The target was 2-oxo-4-hydroxy-4-carboxy-5-ureidoimidazoline decarboxylase from unclassified Chloroflexota.

Target sequence: MPVALPPIDELDRLDTADFAGAMALVFEANPLLLERLARGRPFRSYAALIAAAREIVGRMSESERVALLASHPRIGSREAMSPASRREQGSASNAAIEDELSQLQDQYERTFGFRFVVFVNRRPRQAIVEVLRRRLNTTREIELATGIAEYLAICADRAGIGAV

Starting nanobody, numbered sequentially: EVQLVESGGGLVQAGGSLRLSCAASGRTSSIFAMGWFRQAPGKERTFVARIYWKSGKAYYADSVKGRFTISRDNAKNTVYLQMNSLKPEDTAIYYCAAQGVNPGGYLGEYWGQGTQVTVSS

The two are predicted to dock like this:
Amino acid sequence: MPVALPPIDELDRLDTADFAGAMALVFEANPLLLERLARGRPFRSYAALIAAAREIVGRMSESERVALLASHPRIGSREAMSPASRREQGSASNAAIEDELSQLQDQYERTFGFRFVVFVNRRPRQAIVEVLRRRLNTTREIELATGIAEYLAICADRAGIGAV
Amino acid sequence: EVQLVESGGGLVQAGGSLRLSCAASGRTSSIFAMGWFRQAPGKERTFVARIYWKSGKAYYADSVKGRFTISRDNAKNTVYLQMNSLKPEDTAIYYCAAQGVNPGGYLGEYWGQGTQVTVSS
Repeated sequence: MPVALPPIDELDRLDTADFAGAMALVFEANPLLLERLARGRPFRSYAALIAAAREIVGRMSESERVALLASHPRIGSREAMSPASRREQGSASNAAIEDELSQLQDQYERTFGFRFVVFVNRRPRQAIVEVLRRRLNTTREIELATGIAEYLAICADRAGIGAV
Repeated sequence: EVQLVESGGGLVQAGGSLRLSCAASGRTSSIFAMGWFRQAPGKERTFVARIYWKSGKAYYADSVKGRFTISRDNAKNTVYLQMNSLKPEDTAIYYCAAQGVNPGGYLGEYWGQGTQVTVSS
């Protein structure tokens, strides 16, 4: 569980600027999602907060969902890795695996028009490459839905309630 | 990245006071909150105090409310923890933490190495 997240009753009492800052810890800097979540307070639990986010995202247009996925960092991006992510992923894998991962992510984005998103859940890079290969063999409609589900799983994990 | 350096820990008698400092350096422009956590021997790290960078609002654990005050100096990217009326149960390693959105828009969480506070009875 992330130690730095405020208790839910503190989150419910934050003014708007502080709420937006705290929610970026969980949901990234997505202003459309954050704006809509601010209107839904109070939440009495982080589970309720995540459920509200799921409802909001479920009502988003296709272009809004694509933008949501674009806010998430590419796998292997050094700039996007937090200290917690580095500990979860361990040491860097070999250069060939990293090159393949980069190439497959590029192919994914060319094929479907949006960012590949997956809840890594501490899996090694080879396992992620295999997931990416399998997901390249699906349709755009399925992949947009899958990516959104993976994004929400990441958010739930960051909020300390576990992926659904 | 962001680096945090704590200072001001030490040994103090019960009823005494200490002031901790935490200076943040590196890419600090996206920090939205800083705070203090503590870890007593054999126990998990627990929240002490948090201050939000833009509003300046402060929040405290119930166990320290009224005795501890967190404050900030935005020009120096530094937070302070004034600890008054110290009790032996305040003995712990005190960690500074900072939270922000990194340049790519992703979550960043940064921790200092900790400073020991020991309160003798």

All structures and binding outcomes described here were predicted by a model, not measured.

The first variant carried L107→G in the binder's CDR3, where leucine had rested against target L25. Of the two, the starting design and the variant, the better predicted binder was the variant, which became the current lead. Glycine only grazed target A24, L25, E28 and S82, so the benefit probably came from reduced crowding or a freer backbone.

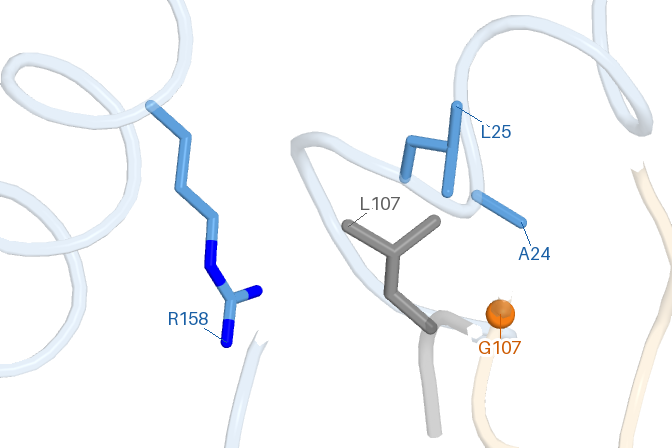
L107→G near target A24, L25 and R158, with the old side chain gray, the new residue orange and target residues blue. The close-ups each come from a single predicted structure, whose polar contacts are dashed; the description keeps to bonds found in a majority of the models.

Y106→L/G107→L replaced a CDR3 tyrosine that touched target P73 and A80, and reversed the preceding mutation. Were the binder to take on both, the expected result would be a loss of binding. L106 kept only the P73 contact, L107 returned to target L25, and binder G105 lost its backbone hydrogen bond with target A29. The restored leucine may have displaced the loop, although the pair left the effect of L106 unresolved.

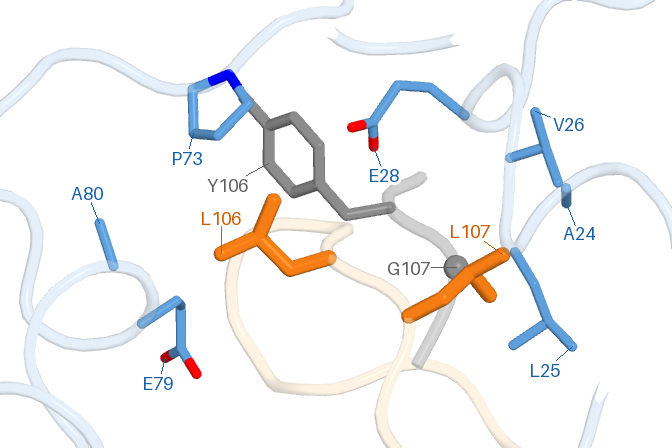
Y106→L/G107→L with target A24, L25, E28, P73 and A80.

R50→K/Y110→A altered two loops. In CDR2, R50 had formed a salt bridge with target E10, touched P6 and hydrogen-bonded to the A4 backbone; in CDR3, Y110 had lain against target P83. Set against the current lead, the variant was inferior in modelled binding. Lysine preserved only the salt bridge, and alanine made no lasting contact. Losing either arginine's broad guanidinium group or the aromatic ring could have been responsible.

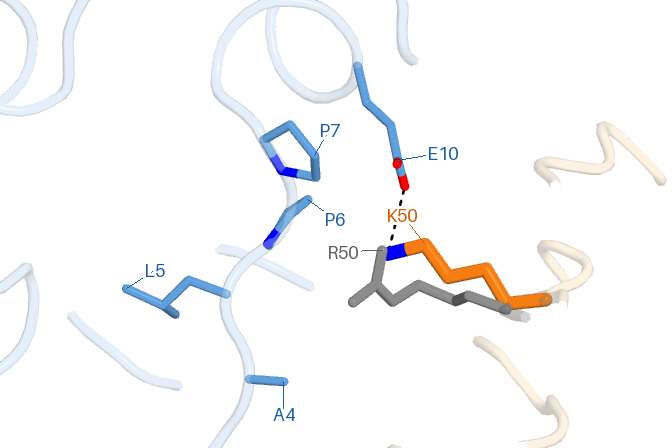
R50→K beside target A4, P6 and E10.

Y52→F removed the hydroxyl from a CDR2 tyrosine that hydrogen-bonded to target E10 and nestled against E10, L14 and D18. The model expected binding to fall. It could not place this variant reliably, but the mutation suggested that the hydroxyl's bond to the carboxylate mattered.

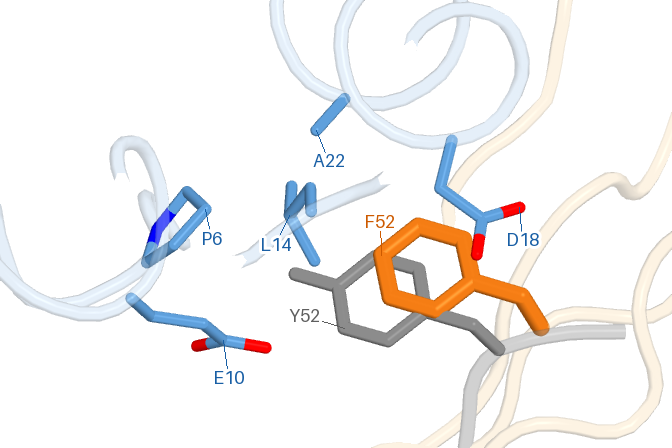
Y52→F among target E10, L14 and D18.

In CDR1, F32→Y added a hydroxyl to a ring lying on target G21. Between the current lead and this variant, neither emerged as the better predicted binder. Tyrosine touched target G21 and A22 and hydrogen-bonded to the G21 backbone, while binder R50 lost its bond to target A4. These changes may have cancelled, and phenylalanine stayed.

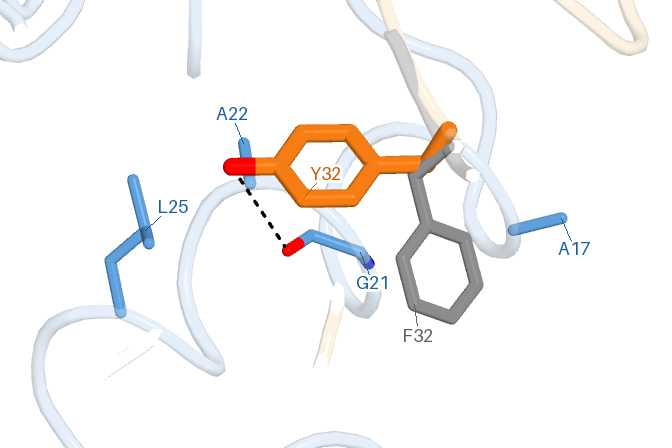
F32→Y next to target G21, A22 and L25.

Y52→I put a branched aliphatic side chain in place of the binder tyrosine that met target E10, L14 and D18. Adopting it would, by prediction, weaken binding. No dependable binding arrangement emerged. As with phenylalanine, hydrophobicity alone seemed a poor substitute for a ring bearing a hydrogen-bond donor.

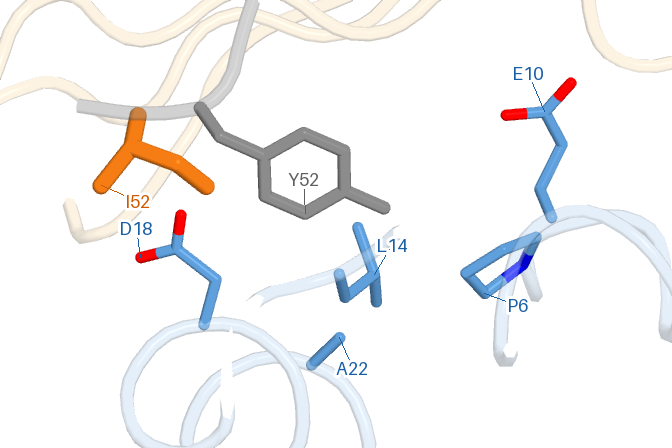
Y52→I with target P6, E10, L14 and D18.

Y110→H exchanged the CDR3 ring on target P83 for a smaller, more polar one. Compared with the current lead, its computed binding was indistinguishable, and it was not kept. Histidine found no stable partner, binder R50 lost its bond to target A4, and binder Y106 left target A80. These contacts appeared individually dispensable.

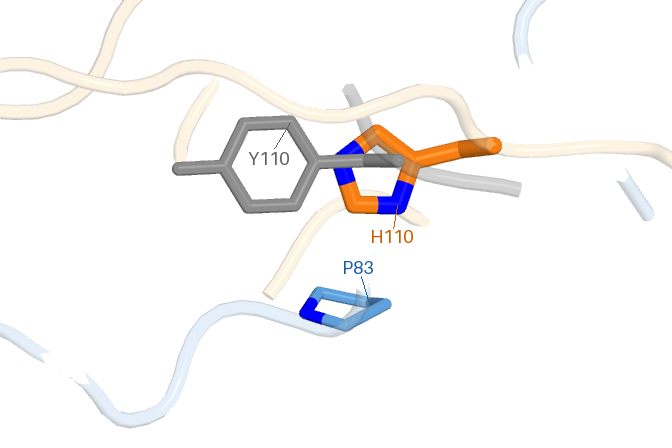
Y110→H beside target P83.

G108→Y added bulk at a CDR3 glycine that brushed target L25 and S82. The model expected binding to hold, and glycine remained. Tyrosine only skimmed target L25 and P83, while binder Y106 again lost target A80. There was apparently room for the ring but little for it to grip.

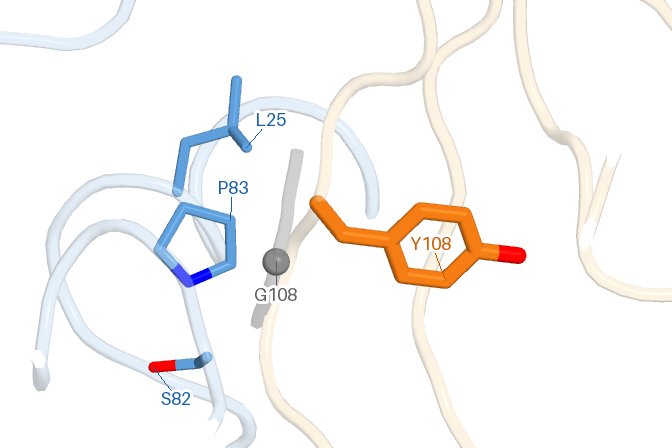
G108→Y near target L25, S82 and P83.

G108→P constrained the backbone at that same lightly engaged glycine. Of the two designs, the current lead was predicted to bind better. Proline made no persistent contact. Although binder Y106 gained target L25, binder R50 lost target A4 and P6, and the backbone bond from binder G105 to target A29 disappeared. Proline's restricted geometry probably reshaped the loop and shifted the wider interface.

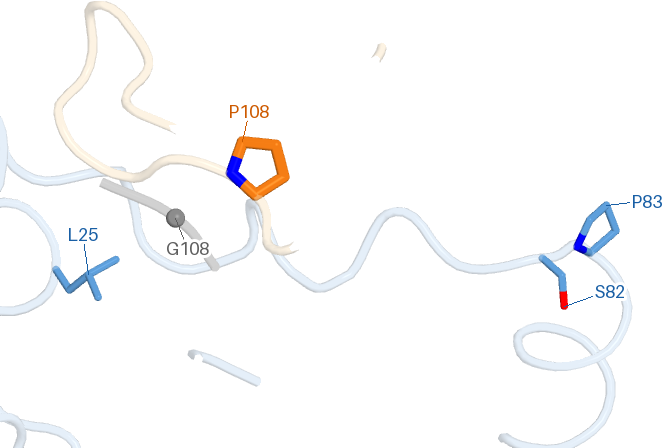
G108→P near target L25, S82 and P83.

Y59→N/G108→A shortened a CDR2 residue lying against target E10 and L14, and added a methyl group at the glycine near target L25 and S82. Were the binder to accept both, its modelled binding would decline. N59 retained only E10, A108 grazed target L25 and P83, and binder K57 gained a hydrogen bond to the target R13 backbone. Since position 108 had tolerated tyrosine, lost aromatic cover over L14 was the likelier, though unproven, cause.

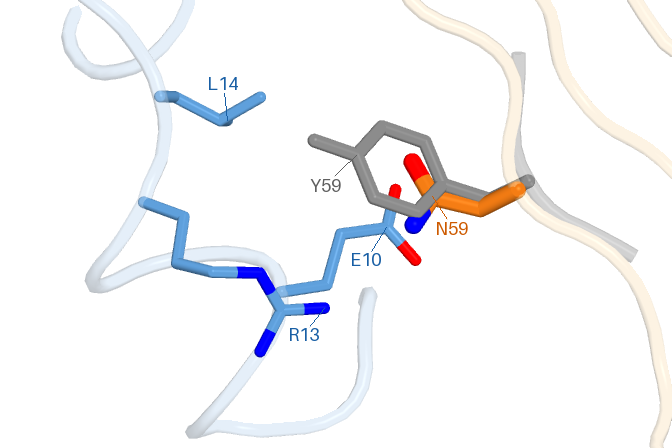
Y59→N alongside target E10, R13 and L14.

Y52→K placed a positive charge where the binder's tyrosine had contacted target L14 and the acidic E10 and D18. Against the current lead, its predicted binding was far inferior. The model gave no trustworthy placement. Charge complementarity with a flexible side chain apparently could not replace the rigid ring and its hydroxyl.

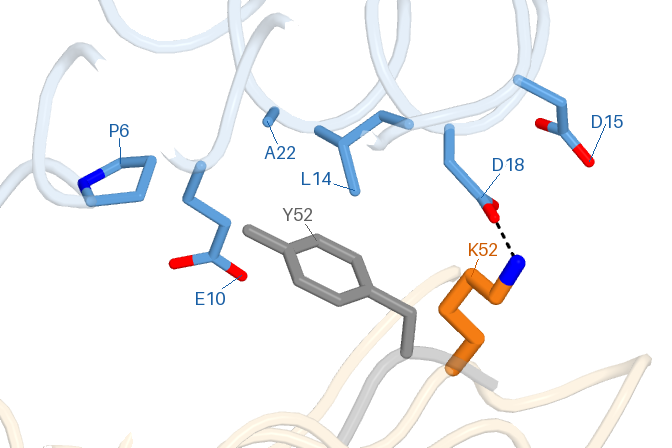
Y52→K among target E10, L14, D15 and D18.

F32→W enlarged the CDR1 ring on target G21. Binding was expected to stay level, so the current lead was unchanged. Tryptophan hydrogen-bonded to the target G21 backbone and covered G21, A22 and L25. The contacts did not explain why this broader footprint brought no gain.

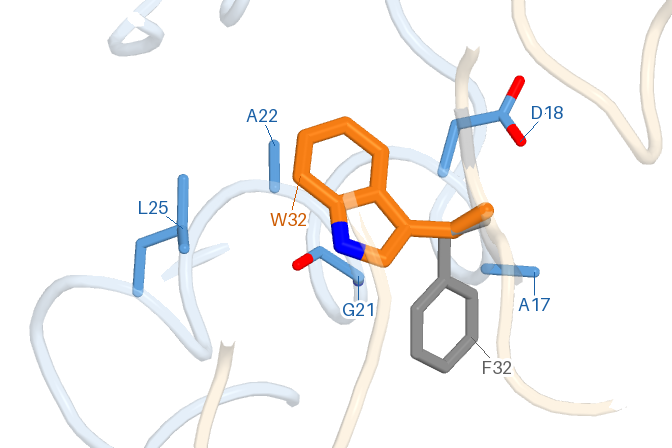
F32→W next to target G21, A22 and L25.

E109→Y replaced a CDR3 glutamate that formed a salt bridge with target R87. Neither the variant nor the current lead was the better binder in the prediction, and glutamate stayed. Tyrosine reached target V3 and hydrogen-bonded to the A4 backbone, while binder R50 lost its own bond there, plausibly an even trade.

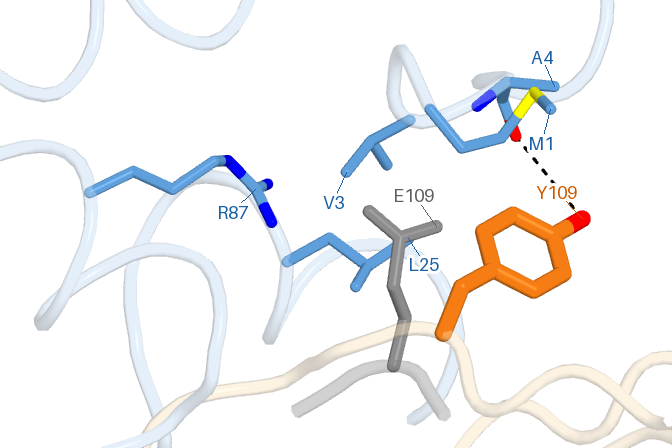
E109→Y with target V3, A4, L25 and R87.

Q99→L/G104→S changed two CDR3 residues: glutamine had leaned on target L25, and glycine had lacked a consistent partner. Taking on both would, according to the model, improve binding, and this variant became the current lead. L99 touched target A4 as well as L25, while S104 lightly met target S71 and E79. Leucine plausibly suited the nonpolar patch and serine may have steadied the loop, but their contributions were not separated.

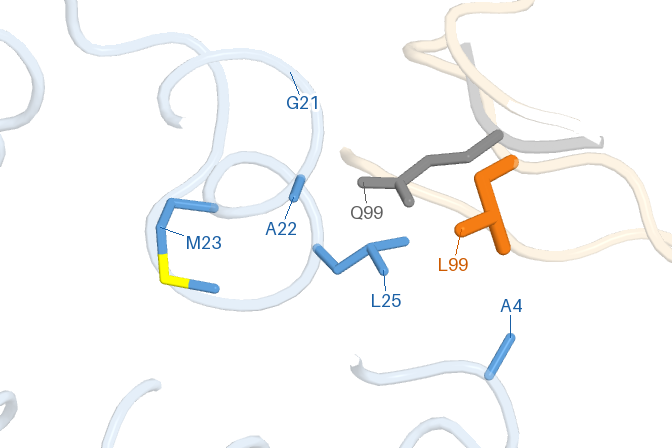
Q99→L near target A4, A22 and L25.

Y106→L was then made alone, at a CDR3 tyrosine now resting on target E28 and P73. Set against the current lead, the variant showed superior predicted binding and replaced it. Leucine made only glancing contacts with target A24, E28, E79 and R158, which did not explain the gain. The result pointed to L107 as the liability in the earlier pair, although positions 99 and 104 had also changed since.

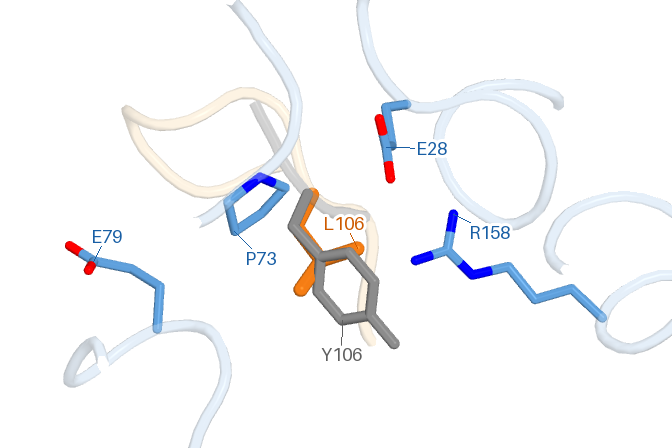
Y106→L among target E28, P73, E79 and R158.

F32→Q/E109→V replaced the CDR1 ring, by now spanning target G21, A22 and L25, and the CDR3 glutamate, now just brushing target A4. The model expected binding to rise, and both mutations were kept. Q32 touched only G21, V109 settled against target A4 and L25, and binder L99 gained target A22. Valine may have matched this nonpolar surface while glutamine made room for L99, but neither mutation was tested alone.

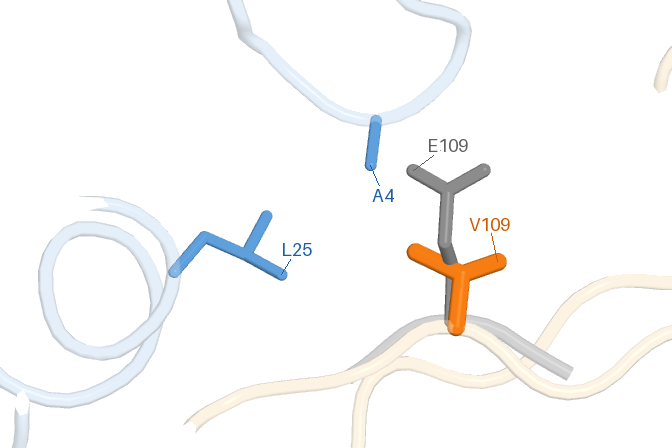
E109→V beside target A4 and L25.

This last variant was the best overall, with far better predicted binding than the starting nanobody. It carried F32→Q/Q99→L/G104→S/Y106→L/L107→G/E109→V, and its interface was modelled with confidence.

Final sequence: EVQLVESGGGLVQAGGSLRLSCAASGRTSSIQAMGWFRQAPGKERTFVARIYWKSGKAYYADSVKGRFTISRDNAKNTVYLQMNSLKPEDTAIYYCAALGVNPSGLGGVYWGQGTQVTVSS

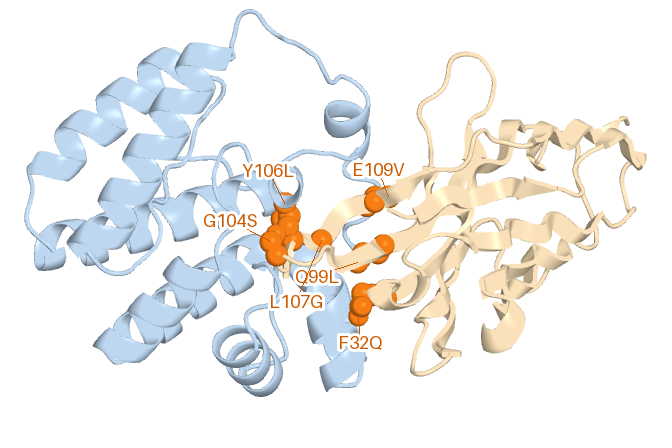
The final complex, with the target pale blue, the binder pale orange and the mutated side chains as orange spheres.

Against this target, the predictions favored preserving the binder's CDR2. R50 formed a salt bridge with target E10, Y52 hydrogen-bonded to the same residue, S55 bonded to target D18, and Y52 and Y59 covered target L14. In CDR3, they favored designs with aliphatic L99 and V109 over the target's A4, A22 and L25 patch, leucine at 106, and glycine at 107. In the final model, binder G105 and G107 made backbone hydrogen bonds to target A29 and A24, respectively, and binder N102 and S104 engaged target E79. Framework contacts, never varied, placed binder F37 and W111 on target V3 and paired binder E1 with target R86.

The predictions argued against replacing binder Y52, restoring leucine at 107 or introducing proline at 108, and, less certainly, against trimming R50 or Y59. Larger aromatic residues at 32, 108 and 109 offered no computed advantage, even when they added hydrogen bonds. The favored binder combined intact polar and aromatic anchors around target E10 with a compact, largely nonpolar CDR3 surface around target L25.